The target was bacterial dihydrofolate reductase, the enzyme that reduces dihydrofolate to tetrahydrofolate. Its site combined a short stretch of helix with neighbouring loops, presenting hydrophobic side chains among several arginines.

Target sequence: MIGLVWAQASNGVIGRDGTLPWHLPEDLKHFRTLTAGTTVLMGRRTWESLPPRFRPLPGRRNLVLSRSQQEGVETFPDLRQALAVASGDVWVIGGAAVYQAALPFADRIVVTEIREAFEGDTRAPELRRPPDSVGDWQESSTGLHYRFLNWDGHSAEKAP

Starting binder, a helical miniprotein of 63 residues: MSALDAFLERIDREIDRSDGDDREDILEHLFEEFRREYPGDRFLINRAQQYIDMFRVFEREDE

A model of the two together, with the target as the first chain:
Amino acid sequence: MIGLVWAQASNGVIGRDGTLPWHLPEDLKHFRTLTAGTTVLMGRRTWESLPPRFRPLPGRRNLVLSRSQQEGVETFPDLRQALAVASGDVWVIGGAAVYQAALPFADRIVVTEIREAFEGDTRAPELRRPPDSVGDWQESSTGLHYRFLNWDGHSAEKAP
Amino acid sequence: MSALDAFLERIDREIDRSDGDDREDILEHLFEEFRREYPGDRFLINRAQQYIDMFRVFEREDE
Repeated sequence: MIGLVWAQASNGVIGRDGTLPWHLPEDLKHFRTLTAGTTVLMGRRTWESLPPRFRPLPGRRNLVLSRSQQEGVETFPDLRQALAVASGDVWVIGGAAVYQAALPFADRIVVTEIREAFEGDTRAPELRRPPDSVGDWQESSTGLHYRFLNWDGHSAEKAP
Repeated sequence: MSALDAFLERIDREIDRSDGDDREDILEHLFEEFRREYPGDRFLINRAQQYIDMFRVFEREDE
């Protein structure tokens, strides 16, 4: 199974200056639960954004897309080479270019929608169909409202 | 050294010195100190908060 996971603002923003423009601990806990014991696949900039203490993300096989070798982690020059060595469940965790490249291969897409707009320089890929399921709006301990959206069974970019 | 790099290094240092029982208190204290140092810098404070969240979520994953 190949999945994509991200959180986005109501205006489609997923990042600002290499990080998230919001604080949403419930989403980080959701991410932890979703990806625990799996393989996580990311671009070099996302890898470099991880604090050194959590690089690699613990309890997960970490794969990085880069044209140059990254010290201390399995590195591949492109998505297909990384997917060829992955086994079990794989979660693409960013950034925007990697999400876009992975859409044709995705079996699942899991999105956290935040009910507010944020300023940012990076946006989610456009999805061609509505989600298969839409969770109820929830209120974060931080006051933000969010919900989980799911696409299942085939890529949002691909017709069945 | 950026303010966020210094903050992260200080968290790492204080957590490594602790016996584990006071980690949440350390995180809260250091974050409140950071907020007082950079009042109104919403972006910087959000990034600092995200690092705190990562310690809470991943450092205690099996607790």

The binder met the target mainly through its third helix, which ran from the target's D17–H23 loop to a patch including L28, F31, F54 and L57. Its first helix lay beside target P51 and R53. All structures and changes in binding described here were predicted by computer, not measured.

The first variant was Q50→Y/D53→I/E59→D. Binder Q50 had hydrogen-bonded to target T19 and the L20 and W22 backbone, D53 had bonded to target H23, and E59 had paired with target R53. The ranking was essentially unchanged, and the start remained the running best. Y50 packed on target P51, I53 lay against target H23, P25 and L28, and D59 kept the salt bridge. New packing may have offset the lost hydrogen bonds.

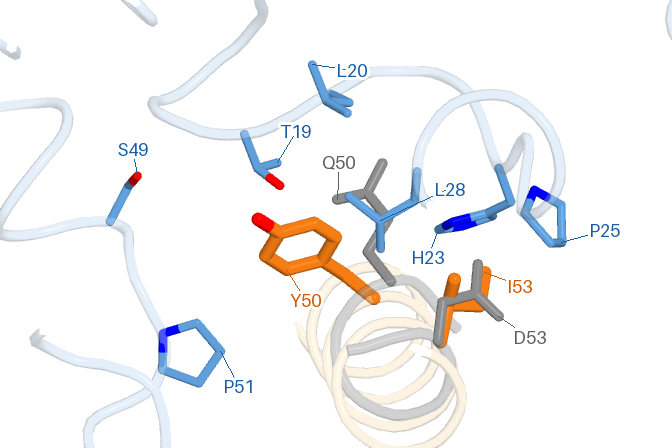
Binder Q50→Y and D53→I near target T19, L20, H23, P25, L28 and P51, with old side chains gray, new ones orange and target residues blue. Throughout, dashed lines are the polar contacts of just the one model drawn; only those that persist from model to model count as bonds in the text.

L8→M/D12→T/F58→Q changed a leucine touching target P51, an aspartate paired with target R53, and a phenylalanine surrounded by target L28, F31, R32, F54, L57, P58 and R60. It ranked far worse, and no reliable bound arrangement emerged. Putting a polar amide in that largely hydrophobic pocket was a plausible cause, as was removing the aspartate's charge.

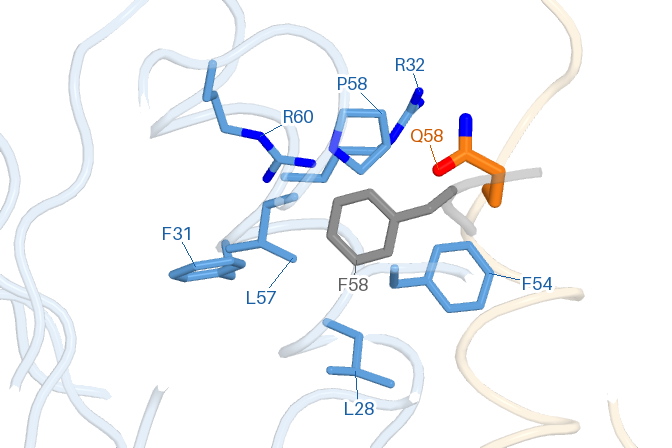
Binder F58→Q with target L28, F31, R32, F54, L57, P58 and R60.

In Y38→N/F55→H, the loop tyrosine had no lasting target contact, while F55 had packed on target R53 and F54. This variant ranked better and became the running best. H55 kept both contacts, N38 made none, and binder Y51 now reached target F54. The smaller, more polar ring may have suited a spot beside an arginine, though an indirect effect of N38 was also possible.

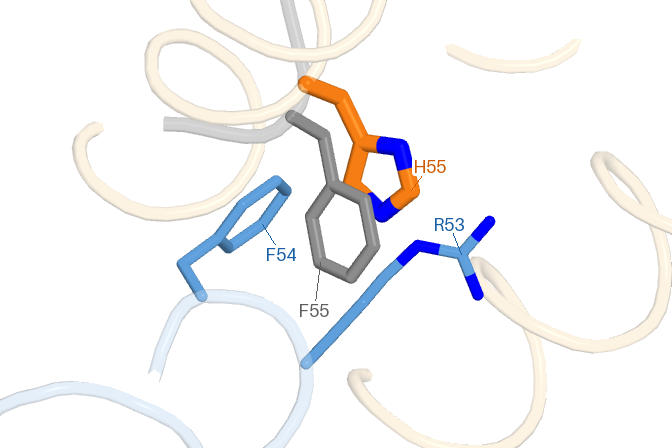
Binder F55→H beside target R53 and F54.

F43→R/N46→L/Q49→A came next. Binder F43 had grazed target T19, N46 had hydrogen-bonded to the target's L20 and H23 backbone, and Q49 had bonded to H23. The ranking improved, and all three mutations were carried forward. R43 formed a salt bridge with target D17, despite the nearby positive charge of target R16. L46 packed on target P21, W22 and H23, and A49 rested on H23. Covering these rings may have been worth more than hydrogen bonds that water could also supply, but no mutation was tested alone.

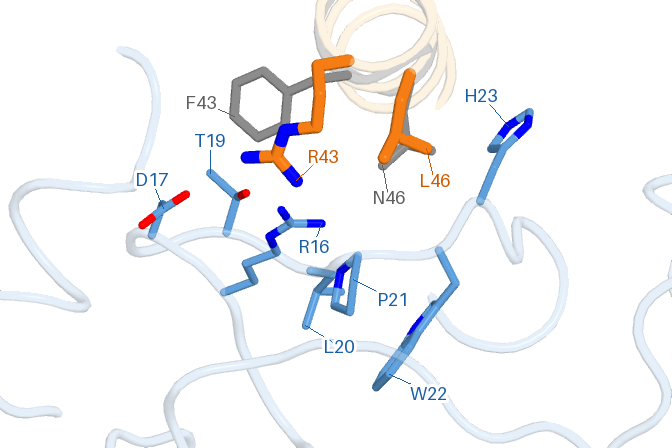
Binder N46→L and F43→R along target R16, D17 and T19 through H23.

D12→E/D53→H/E59→D altered two salt-bridge partners of target R53 and the aspartate touching target H23 and P25. The result was a much worse ranking. E12 and D59 kept their bridges, but binder D16 lost its own, and binder V57 left target K29. H53 packed on target H23, P25 and L28 and bonded to the P25 backbone. The longer E12 may have disturbed the acids around the arginine, or the histidine may have shifted the helix.

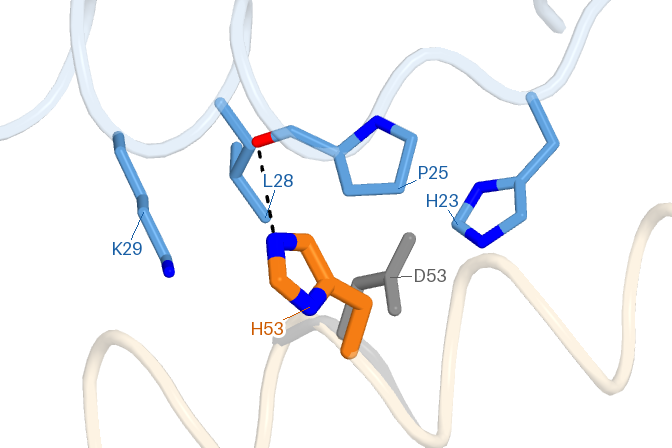
Binder D53→H near target H23, P25, L28 and K29.

D12→H/D16→N replaced two first-helix aspartates that both paired with target R53. It ranked worse. H12 still hydrogen-bonded to the arginine, but N16 lost contact, as did binder H55. Neutral polar groups apparently could not stand in for two negative charges.

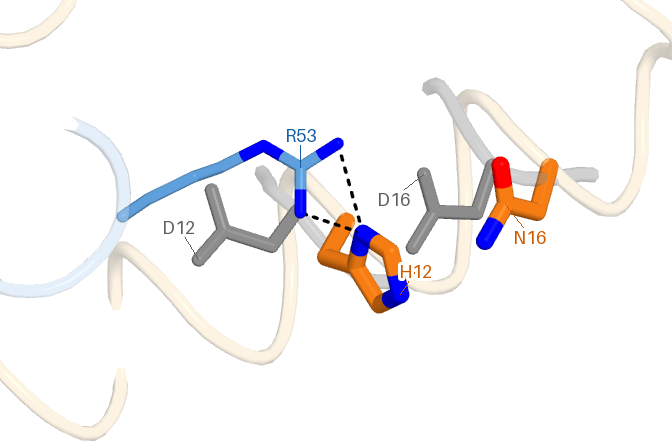
Binder D12→H and D16→N beside target R53.

Near the binder's C-terminus, E59→P/E61→P removed one glutamate paired with target R53 and another that touched target R32 and paired with R60. The ranking hardly moved. P59 made no lasting contact and P61 only brushed target R53 and P58. These bridges seemed dispensable, perhaps because a helix end is mobile and exposed to water.

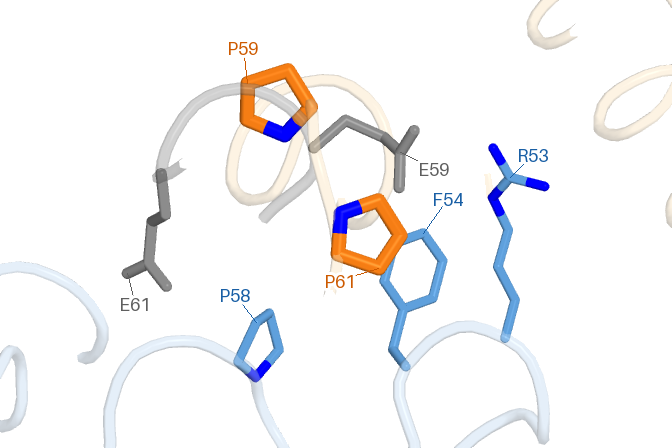
Binder E61→P and E59→P near target R53, F54 and P58, with the old binder overlaid on the new pose.

R47→L/D53→S changed an arginine grazing target D17 and T19 and the aspartate bonded to target H23. It ranked level with the running best. L47 packed on target T19, which also gained a hydrogen bond from binder R43, while S53 made only glancing contacts. As in the first variant, the aspartate's hydrogen bond appeared replaceable.

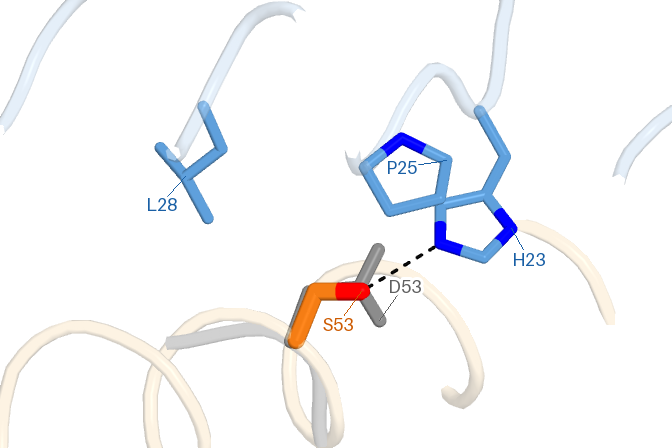
Binder D53→S with target H23, P25 and L28.

R43→Y/V57→Y/F58→W introduced large aromatic side chains. Binder R43 had paired with target D17, V57 had packed on target L28, K29 and R32, and F58 had occupied the pocket. The ranking fell sharply. Y43 had no stable partner, Y57 exchanged target L28 for P25, and W58 touched the same residues as the phenylalanine. Crowding in and around the pocket was one possible explanation.

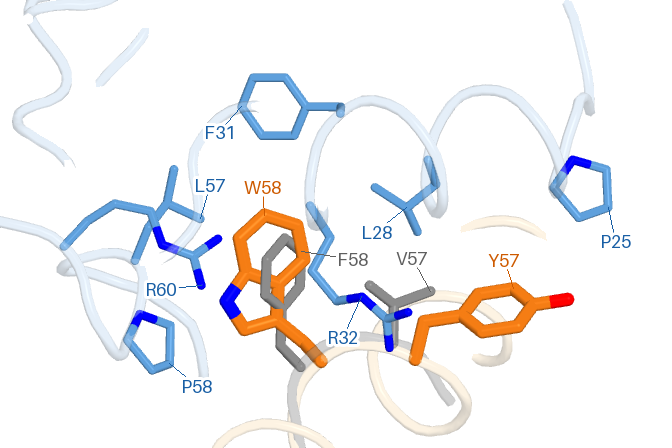
Binder F58→W and V57→Y among target P25, L28, F31, R32, L57, P58 and R60.

R43→F/A49→Q/H55→Y changed the partner of target D17, the alanine on target H23, and the histidine against target R53 and F54. No clear difference resulted. F43 packed on target R16, while Q49 and Y55 kept their predecessors' contacts. Since two of the fourth variant's mutations were undone here, L46 looked the likeliest source of that gain, although Y55 might have compensated.

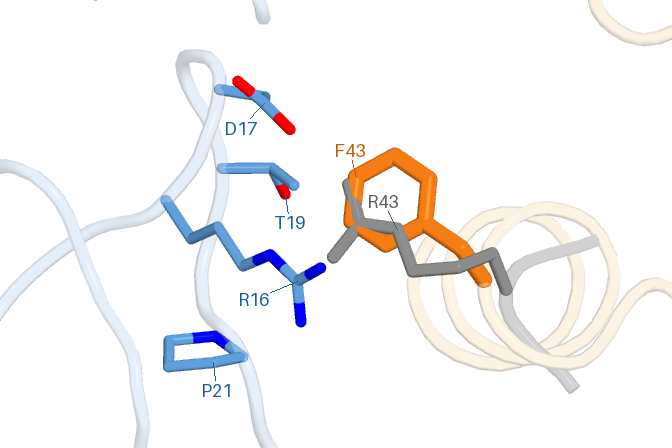
Binder R43→F near target R16, D17, T19 and P21.

In Q50→D/E59→D, the glutamine had hydrogen-bonded to the target's L20 and W22 backbone, and the glutamate had paired with target R53. This pair ranked far worse. D59 retained the bridge, but D50 merely grazed target H23. With position 59 tolerant in the first and seventh variants, suspicion fell on D50. Aspartate is short, charged and unable to donate hydrogen bonds, and it lacks the packing surface that tyrosine had offered.

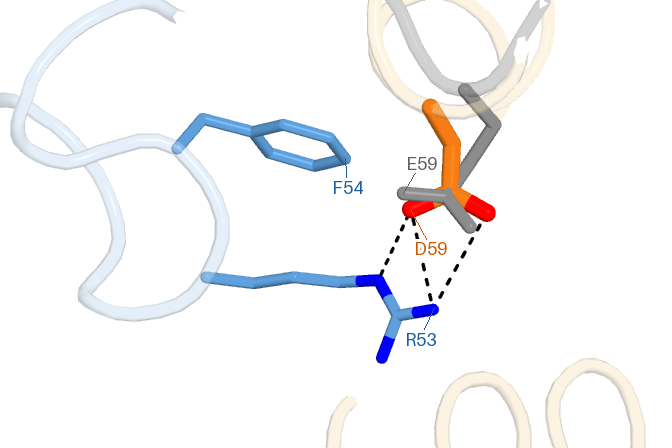
Binder E59→D beside target R53 and F54.

S2→T/I15→V/D25→A involved two residues without steady target contacts and an isoleucine at the fringe of target R53. The ranking stayed about the same. So did the contacts, as might be expected of modest changes outside the main interface.

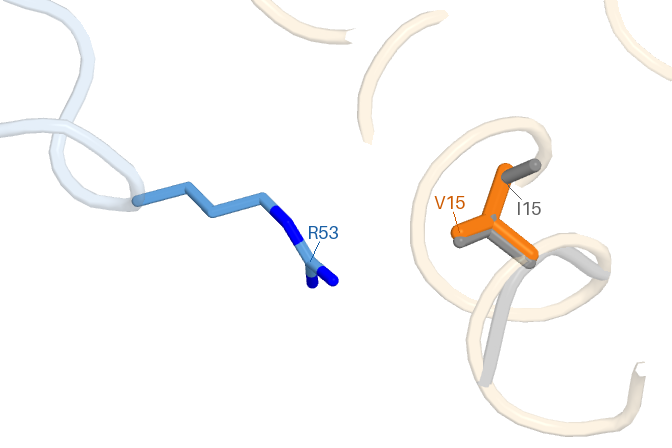
Binder I15→V near target R53.

D19→P/H29→R/E61→P combined two positions away from the target with the glutamate that met target R32 and R60. It ranked neither better nor worse. None of the new residues held a target contact, again suggesting that the E61 salt bridge contributed little.

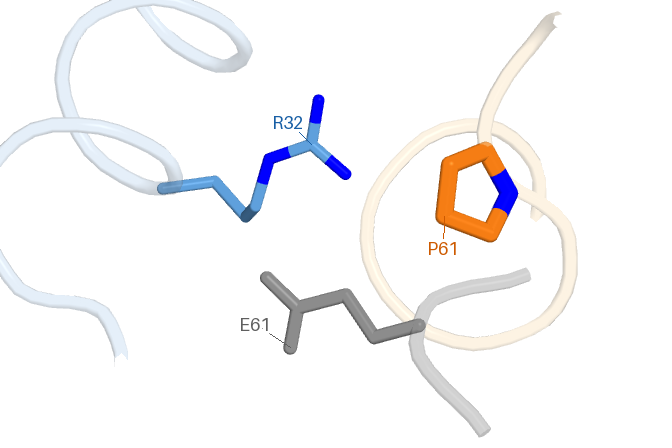
Binder E61→P near target R32, with the old binder overlaid on the new pose.

A49→G/M54→F/E61→P changed that glutamate, the alanine on target H23, and the methionine packed on target P51 and F54. The variant ranked worse. G49 made a backbone hydrogen bond to target H23, the new phenylalanine added contact with target L28, and P61 made none. As P61 had twice been tolerated, the likelier causes were glycine weakening the helix or a rigid ring fitting less well than flexible methionine.

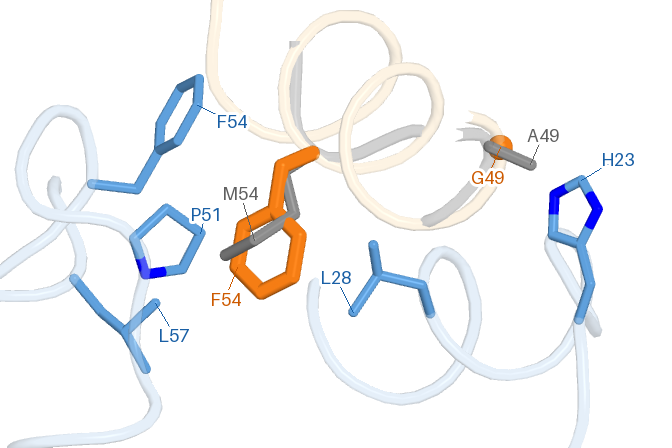
Binder M54→F and A49→G with target H23, L28, P51, F54 and L57.

R43→Y/Y51→W replaced the partner of target D17 and a tyrosine resting on target P51 and F54. A large drop in ranking followed. Y43 only skimmed target T19, and W51 kept target P51 but lost F54. The larger ring may have fitted poorly. Y43 had now appeared in two poor variants, however, and could not be cleared, even though phenylalanine was tolerated there.

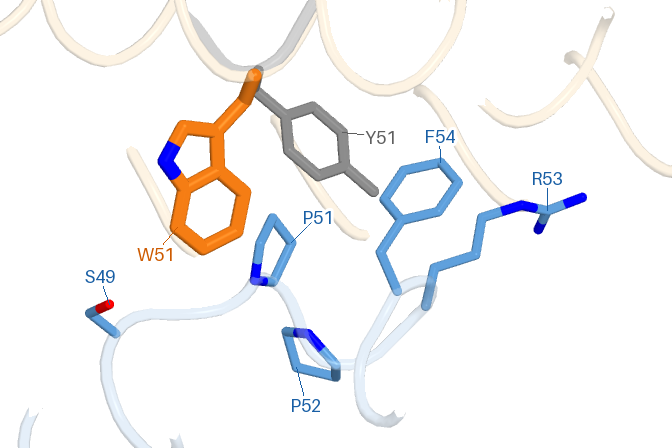
Binder Y51→W beside target S49, P51, P52, R53 and F54.

D12→H/R47→Q/E61→I removed salt bridges to target R53 and R60, along with an arginine grazing target D17 and T19. It ranked much worse. H12 hydrogen-bonded to target R53, but binder H55 again lost its packing there. Q47 remained marginal and I61 had no steady contact. Positions 47 and 61 had accepted other changes, which pointed to the loss of D12.

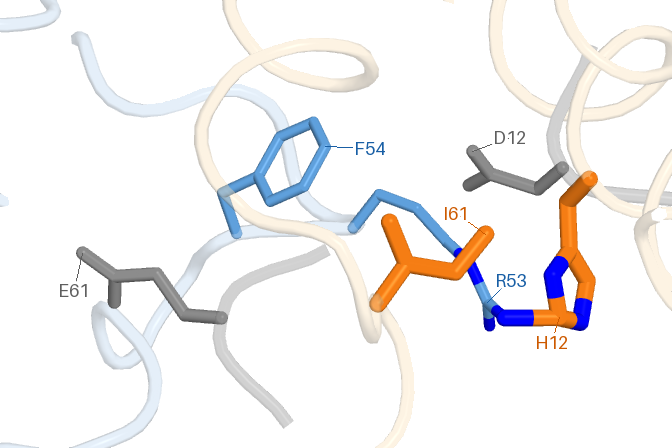
Binder E61→I and D12→H with target R53 and F54, the old binder overlaid on the new pose.

L8→M/I11→V/G20→P changed three residues with no steady target contact in the running best. The variant ranked better and took its place. M8 lightly touched target P51, while V11 and P20 stayed clear of the target, so contacts did little to explain the gain. Proline may have stiffened the start of the second helix, or the first helix may have packed differently.

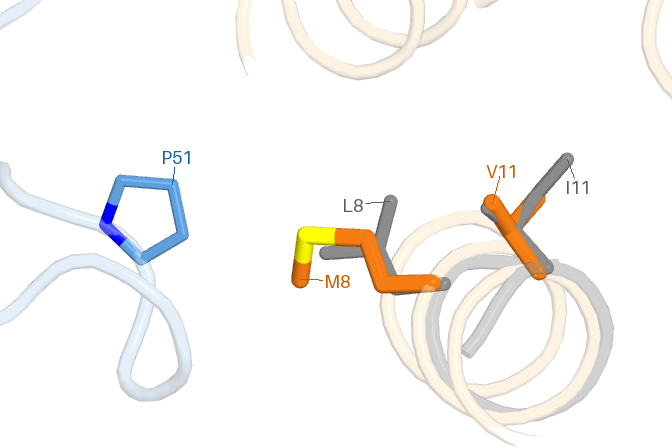
Binder L8→M and I11→V near target P51.

L46→F/M54→E changed the leucine on target P21, W22 and H23 and the methionine on target P51 and F54. It ranked far below the running best. Both new residues kept those partners, but binder A49 lost target H23 and binder D53 lost target P25. A carboxylate against nonpolar rings was probably costly, and the bulkier F46 may also have displaced its neighbours.

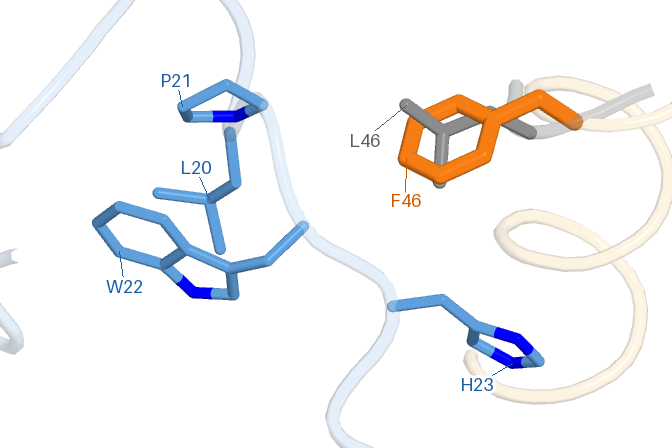
Binder L46→F against target L20, P21, W22 and H23.

The best design overall was the seventeenth variant, carrying L8→M/I11→V/G20→P/Y38→N/F43→R/N46→L/Q49→A/F55→H. It ranked far better than the start, with a confidently predicted interface.

Final sequence: MSALDAFMERVDREIDRSDPDDREDILEHLFEEFRRENPGDRRLILRAAQYIDMHRVFEREDE

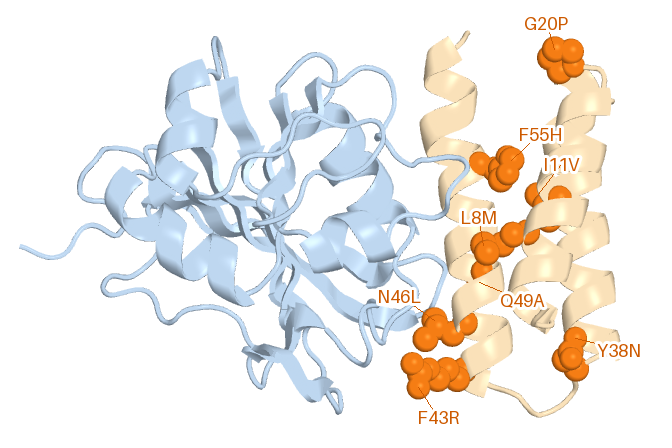
The final complex, with the target pale blue, the binder pale orange and side chains that differ from the start as orange spheres.

The predictions favored a hydrophobic core of closely fitted side chains: binder F58 in the pocket around target L28, F31 and L57, with V57 alongside, Y51 and M54 over target P51 and F54, and L46 on target P21–H23. At its edges they favored aspartates at binder positions 12 and 16 facing target R53, histidine or tyrosine at 55, and a neutral residue at 50, where glutamine bonded to the target backbone. Binder positions 47, 59 and 61 appeared tolerant, while 43 accepted arginine or phenylalanine and 53 accepted aspartate, serine or isoleucine. Larger rings in the core, glutamine at 58, acids at 50 or 54, tyrosine at 43, glycine at 49, histidine at 53 and any replacement of D12 were expected to hurt, although each was seen only alongside other mutations.